# Reading a minibinder's interface with a DUF3786 protein

The target is a DUF3786 domain-containing protein from Anaerolineae.

Target sequence: MSDIRRDWKPSRGQTSADQLAGRVEELRSTLRVRDPELVAARSGSSWLRLGPDRGELHLPLWGNICIFSFPELMGYTNHDDRLSDFQQALLLYYLLTADGAPLTDHWISFADLPDGRTYNAAFQGYSGDEIVKTFGLNLNGFKSACDKAGGIPVEWGSASFVFQALPRLPLMVTYWLGDEDFPSACKIMFDESASHYLPIDACAILGGMVAKKIIHS

Starting minibinder: MKSREEIREELRRYLELMARIMFLRFAFRIDDAKDKNSPEGRRIERMYEEFLEVYDAMMSLLDE

Backbone model:
Amino acid sequence: MSDIRRDWKPSRGQTSADQLAGRVEELRSTLRVRDPELVAARSGSSWLRLGPDRGELHLPLWGNICIFSFPELMGYTNHDDRLSDFQQALLLYYLLTADGAPLTDHWISFADLPDGRTYNAAFQGYSGDEIVKTFGLNLNGFKSACDKAGGIPVEWGSASFVFQALPRLPLMVTYWLGDEDFPSACKIMFDESASHYLPIDACAILGGMVAKKIIHS
Amino acid sequence: MKSREEIREELRRYLELMARIMFLRFAFRIDDAKDKNSPEGRRIERMYEEFLEVYDAMMSLLDE
């Protein structure tokens, strides 16, 4: 049986929006046949039973609660607004992939994730390097932006912040302040368990999202 | 030493991974634009279409 998360390929002849909508429905169909209580336990989400064979899965995305009905698997914000198809695809990938592996507290680079090595140069270019372009030698600006974006400071490098993208998928953004002779550097790092929760393509997306959050804070 | 066929299969897997990543990146950019029918949304859609044309051409060459 093919892995719906890794075997899917985009195709020509449809808009990206139509392909994404179709992809979301494929992910729903796959998730619908699973036990939602186990899905919640493995992903660090909450299951709220509302009746026989129905209920809600609750999980935060960047700290904002998202709610998926069951068995419909339609995604909403905590204010009953429909999630975008992109947000639903990302969260459904997470719910399908999650296997319950414990966090290791060992931080690794994107290059060290399974399948990450060959895409790492591109990933670094639109993530850590864009953060450096924005802040340069302004370490206090970086710290302020991370705080506003919801990062929690930790002791690493010149400054480091952990962002809880999903319940079991934290990202650590670390800044090394440069000087007149050496440029600053920034990396987005993952817990060693990250591949238990998302495939590499979605991990790359989370890295871009956190960089954008920091830059636009 | 890797055979020609092993090298070809590795490149195929790499290109397929790139296609999946690029699809999600374009989808994110369109979602971030909020209006897929805006000039920015349409430009992103054209870039996606152009990427897929190049991808298909490269996959065809691997099959030759």

All structures and effects described here come from computation, and none has been measured in the laboratory.

## The target's Met209 patch and Pro10 loop

The first step is F28W. Phe28, in the binder's helix 1, rests against the target's Phe86 and Met209. Is the variant predicted to bind better or worse than the starting design?

Better, and it becomes the current lead. Trp28 keeps both contacts and adds the target's Ile205 and Gly208. The broader indole ring probably covers more of this nonpolar patch.

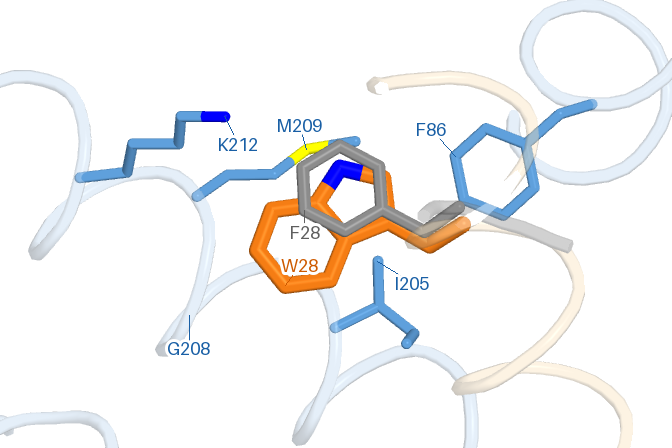
F28W near the target's Phe86, Ile205, Gly208 and Met209, with the old side chain gray, the new one orange and target residues blue. Here and below, any dashes link polar atoms that lie close in one sampled model; only those that persist from model to model count as bonds in the text.

Tyr55, in the binder's helix 2, only grazes the target's Lys9. Is Y55M expected to enhance or reduce affinity?

Neither, so the current lead stays. Met55 finds no lasting partner, and the tyrosine apparently had little to contribute.

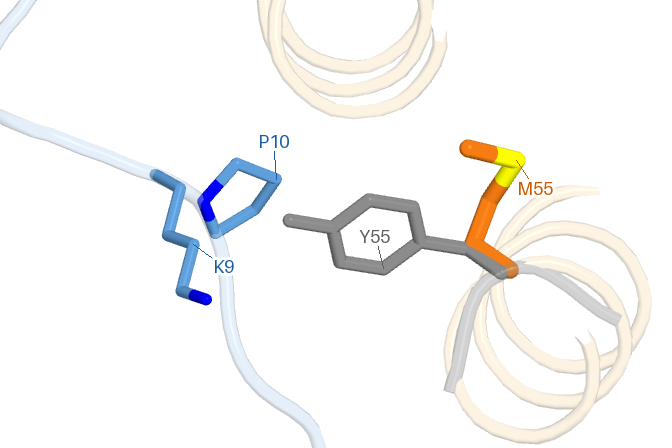
Y55M near the target's Lys9 and Pro10.

Nearby, the binder's Leu52 lies against the target's Pro10 and Arg12. Which way does predicted binding move with L52K?

It stays about level, and the edit is left behind. Lys52 merely brushes the target's Ser11 through Gln14 and its Gln19, which suggests that leucine's hold on this loop is not essential.

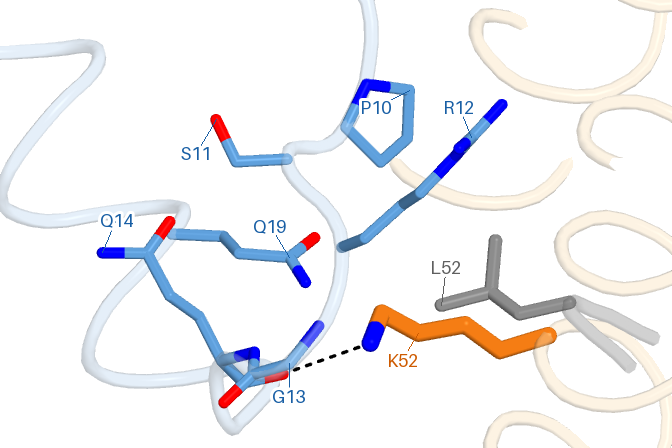
L52K beside the target's Pro10 through Gln14 and Gln19.

The binder's Phe23 nestles among the target's Trp8, Pro10, Ser16, Gln19 and Leu20. What is the modelled effect of F23W?

Unfavourable: binding suffers. Trp23 reaches the target's Arg23 and hydrogen-bonds to the backbone of Ser16, but loses Pro10, while the binder's Trp28 loses the target's Ile205. The larger ring may fit only by shifting the helix.

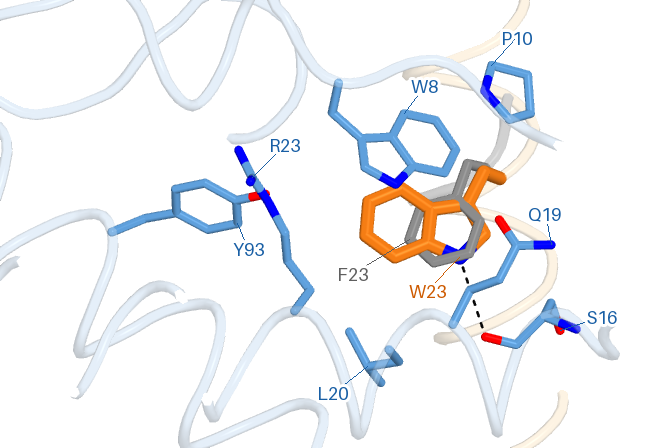
F23W among the target's Trp8, Pro10, Ser16, Gln19, Leu20 and Arg23.

## Around the target's Trp8, Ser16 and Asp201

The binder's Arg20 lies along the target's Arg6 and Trp8 and hydrogen-bonds to the backbone of Arg6. Would R20D be predicted to bind better or worse than the current lead?

Far worse. Asp20 forms a salt bridge with the target's Arg5 but gives up Arg6 and Trp8, and the binder's Phe23 loses the target's Pro10. A short carboxylate is probably a poor substitute for arginine's hydrocarbon stem, especially with the target's acidic Asp201 nearby.

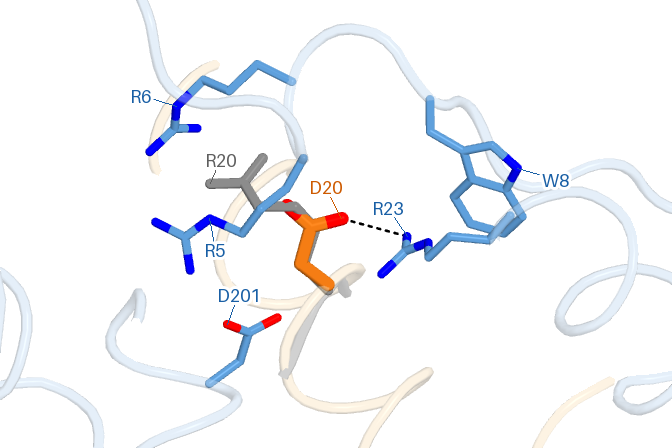
R20D near the target's Arg5, Arg6, Trp8 and Asp201.

In helix 2, the binder's Glu45 touches the target's Thr15 and hydrogen-bonds to both the side chain and backbone of Ser16. Is E45T expected to raise or lower affinity?

Neither, and the current lead keeps its glutamate. Thr45 makes no persistent contact with the target. The lost hydrogen bonds may be worth little because water can satisfy the same groups.

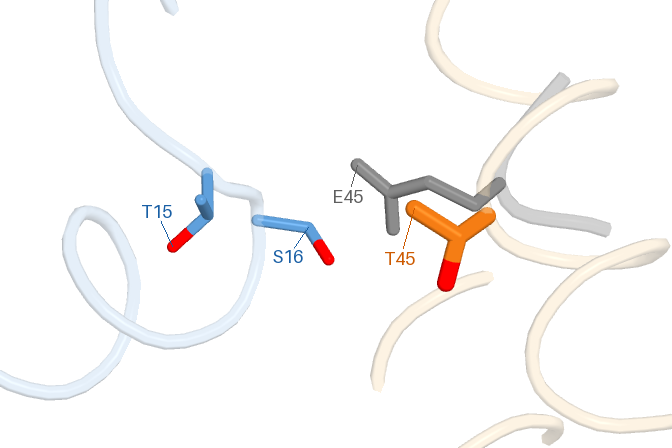
E45T near the target's Thr15 and Ser16.

The binder's Arg25, within helix 1, leans on the target's Tyr126. Where does computed binding go with R25P?

Sharply downward. The variant cannot be placed reliably on the target, so there are no new contacts to interpret. Proline lacks the backbone NH that a helix needs and probably distorts this one, so the result says little about arginine's own value.

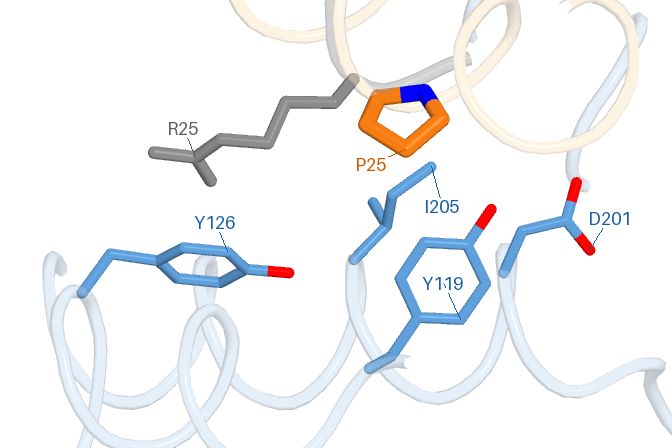
R25P near the target's Tyr119, Tyr126, Asp201 and Ile205.

R20Y returns to the binder arginine that contacts the target's Arg6 and Trp8. How would you describe its predicted effect?

Binding suffers. Tyr20 touches the target's Arg5, Trp8 and Asp201 but not Arg6, and the binder's Glu16, Ala19 and Phe23 lose contacts with the target's Lys9 and Pro10. The bulky ring may nudge this stretch of the target out of place.

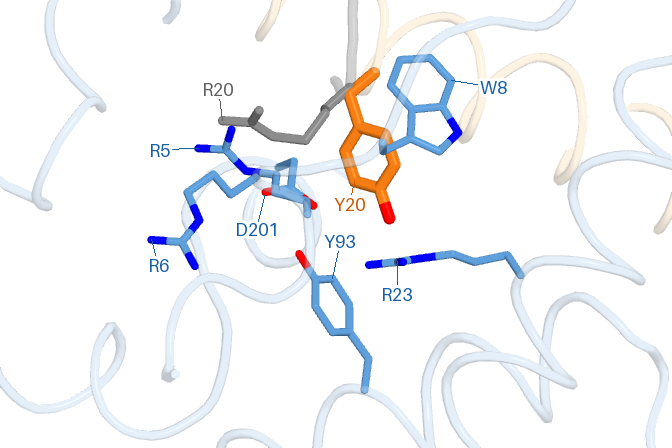
R20Y near the target's Arg5, Arg6, Trp8 and Asp201.

The binder's Leu24 sits against the target's Asp201, Ala202 and Ile205. Should L24Q bind better or worse than the current lead in the model?

Much worse. Gln24 hydrogen-bonds to Asp201 and still touches Ile205, but loses Ala202. One hydrogen bond probably cannot repay the cost of stripping water from an amide in a largely nonpolar site.

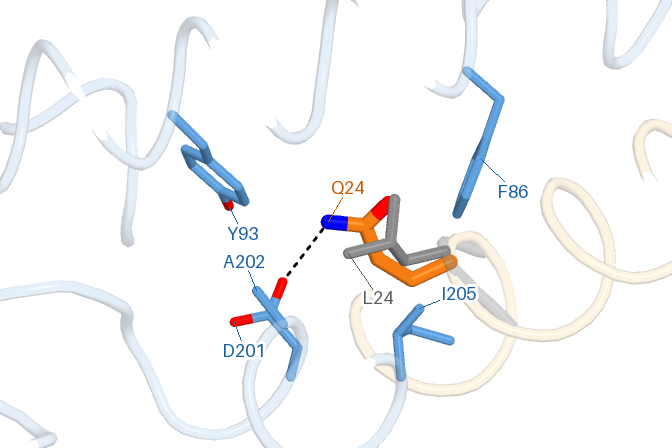
L24Q among the target's Phe86, Tyr93, Asp201, Ala202 and Ile205.

R20A trims the binder side chain that meets the target's Arg6 and Trp8 to a methyl group. Is it expected to enhance or reduce affinity?

It is expected to reduce it. Ala20 touches only the target's Arg5, and the binder's Glu16 loses its salt bridge to the target's Lys9. Alanine seems too small to support this segment.

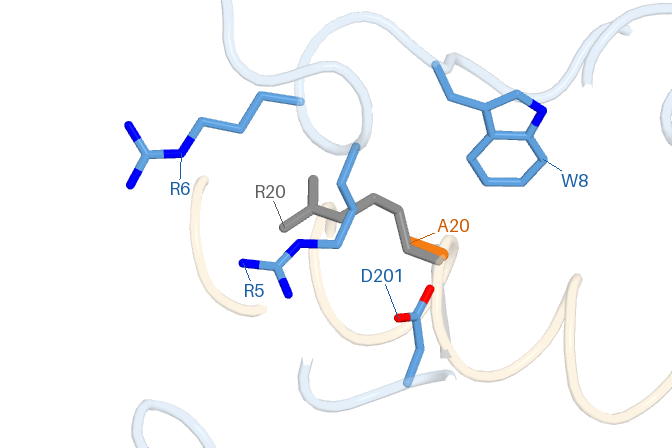
R20A near the target's Arg5, Arg6 and Trp8.

The binder's Arg13, earlier in helix 1, has no regular partner on the target. In which direction does R13K move predicted binding?

It stays essentially flat, and the edit is not kept. Lys13 also stays clear of the target, as suits a like-for-like swap outside the interface.

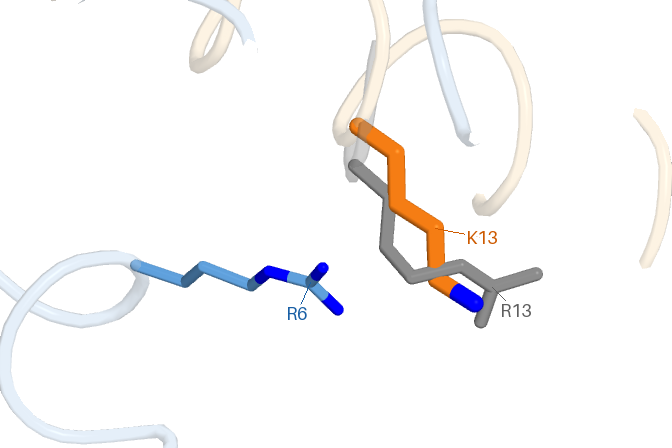
R13K with the target's Arg6.

R20L puts a branched hydrocarbon in place of the binder arginine lying along the target's Arg6 and Trp8. What does the model make of it?

It is favourable: predicted binding improves, and R20L joins F28W in the current lead. The binder's Leu20 gives up the backbone hydrogen bond but retains contact with both target residues, which aspartate, tyrosine and alanine do not. The binder's Ala27 also meets the target's Phe86. A medium-sized nonpolar group probably fills the space well without bringing a positive charge near the target's arginines.

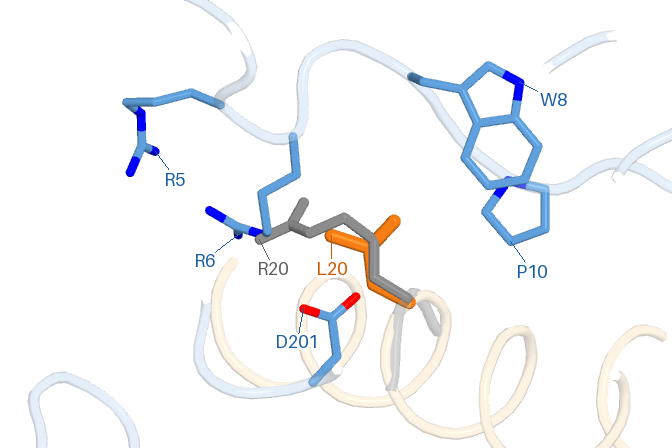
R20L near the target's Arg5, Arg6, Trp8 and Pro10.

## Beside the target's Phe86

The next step is A27L, at the small binder residue now touching the target's Phe86. Is the variant predicted to bind better or worse than the current lead?

Far worse. Leu27 keeps Phe86 and adds the target's Trp8, Ser16 and Leu20. However, the binder's Phe23 loses the target's Leu20, and the binder's own Leu20 loses the target's Trp8. The extra bulk seems to crowd out well-placed neighbours.

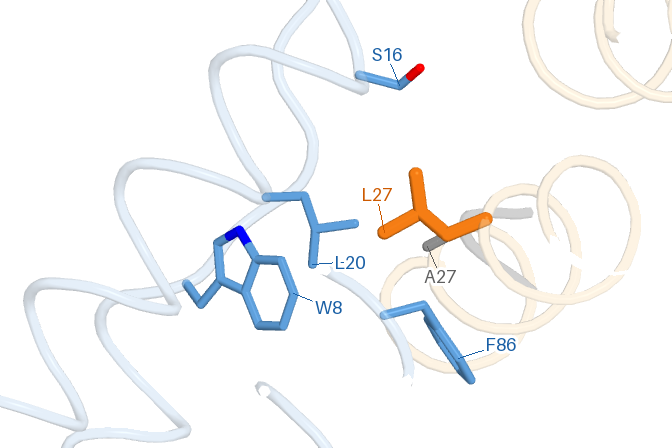
A27L among the target's Trp8, Ser16, Leu20 and Phe86.

The binder's Asp31 hydrogen-bonds to the target's Ser84 and touches Phe86. Is D31Y expected to strengthen or weaken binding?

It is expected to weaken it greatly. Tyr31 contacts both residues and hydrogen-bonds to the target's Gln87, but the bond to Ser84 disappears, as does the contact between the binder's Ala27 and the target's Phe86. A compact carboxylate may suit the start of this target helix better than a large ring.

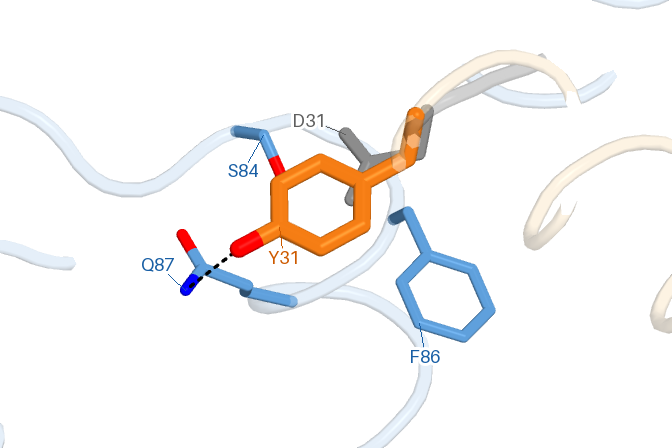
D31Y beside the target's Ser84, Phe86 and Gln87.

This step combines L24F and L52M. In the current lead, Leu24 touches the target's Phe86, Asp201, Ala202 and Ile205, while Leu52 touches its Pro10 and Arg12. Which way does computed binding move?

Upward, and both edits enter the current lead. Phe24 keeps leucine's partners and reaches the target's Ala89, Leu90 and Tyr93. Met52 adds the target's Ser11, and the binder's Glu45 and Tyr48 gain hydrogen bonds to the target backbone. Fuller occupation of the nonpolar pocket is a plausible explanation, but neither edit is tested alone, so the credit cannot be divided.

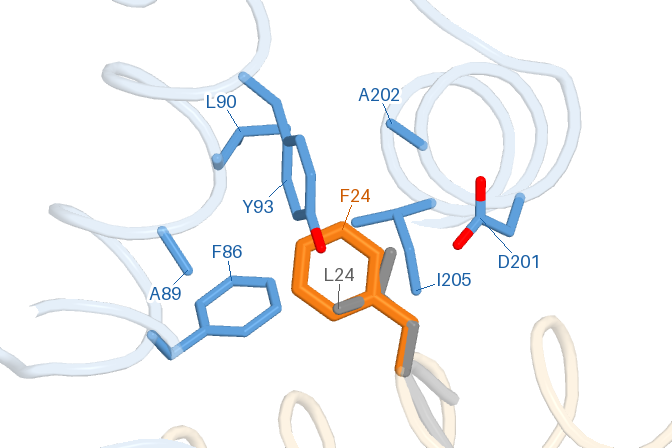
L24F among the target's Phe86, Ala89, Leu90, Tyr93, Asp201, Ala202 and Ile205.

The binder's Trp28 spans the target's Phe86, Ile205, Gly208 and Met209. What is the predicted effect of W28T?

Unfavourable. Thr28 retains only Phe86, and the binder's Phe24 loses the target's Ala89 and Leu90. Together with F28W, this suggests that the patch rewards a broad nonpolar surface.

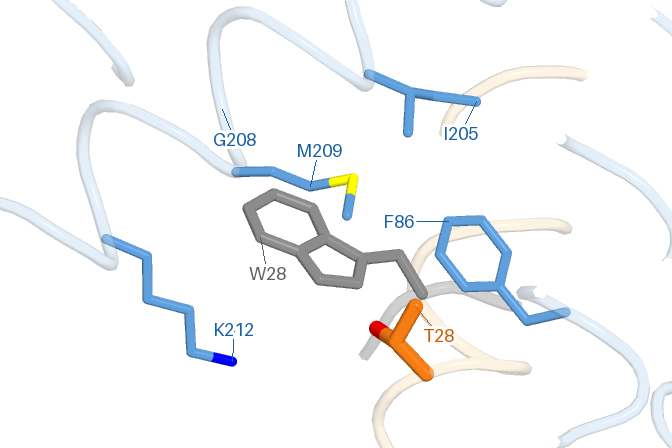
W28T near the target's Phe86, Ile205, Gly208 and Met209.

## Facing the target's Ser16 and Gln19

The binder's Tyr48 rests on the target's Ser16 and hydrogen-bonds to Gln19 and the backbone of Ser11. Would Y48L bind better or worse than the current lead, by prediction?

Worse. Leu48 only skims Ser16 and makes neither hydrogen bond. It probably lacks both the reach and the hydroxyl needed to bridge these polar groups.

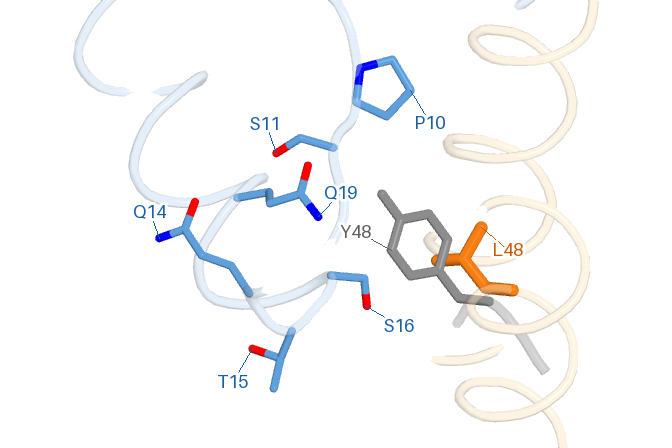
Y48L near the target's Ser11, Ser16 and Gln19.

F23H changes the binder ring enclosed by the target's Trp8, Pro10, Ser16, Gln19 and Leu20. Is it expected to enhance or reduce affinity?

The expected result is a large reduction. His23 hydrogen-bonds to the backbone of Ser16 but loses Gln19. The smaller, more polar ring is probably a poor match for its nonpolar neighbours. As with tryptophan here, a new hydrogen bond does not make up for replacing phenylalanine.

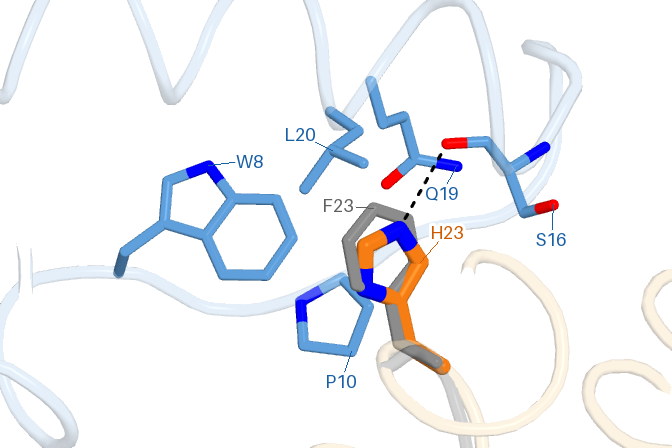
F23H among the target's Trp8, Pro10, Ser16, Gln19 and Leu20.

## The interface as a whole

The best design carries R20L, L24F, F28W and L52M. It is predicted to bind far better than the starting design, with a confidently modelled interface.

Final sequence: MKSREEIREELRRYLELMALIMFFRFAWRIDDAKDKNSPEGRRIERMYEEFMEVYDAMMSLLDE

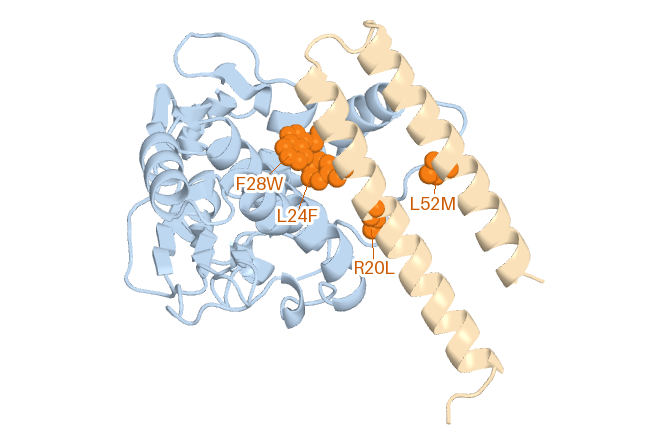
The final complex, with the target pale blue, the binder pale orange and the side chains that differ from the start as orange spheres.

The predictions favour a nonpolar face on the binder's helix 1, with each side chain sized to its site. Position 20 does best with leucine against the target's Trp8, and position 23 with phenylalanine between the target's Pro10 and Leu20. Position 24 suits a hydrophobic residue in the pocket lined by the target's Phe86, Tyr93 and Ile205, although phenylalanine is tested only alongside Met52. Position 27 prefers alanine to leucine, and position 28 favours tryptophan across the target's Phe86, Gly208 and Met209.

Around that core, the predictions favour keeping the binder's Asp31 for the target's Ser84, and its Tyr48 for the target's Ser11 and Gln19. Binder positions 13, 45, 52 and 55 tolerate the single edits tried. The changes to avoid are proline within helix 1, polar replacements in the core, and extra bulk at 23, 27 or 31, even when these add a contact or hydrogen bond.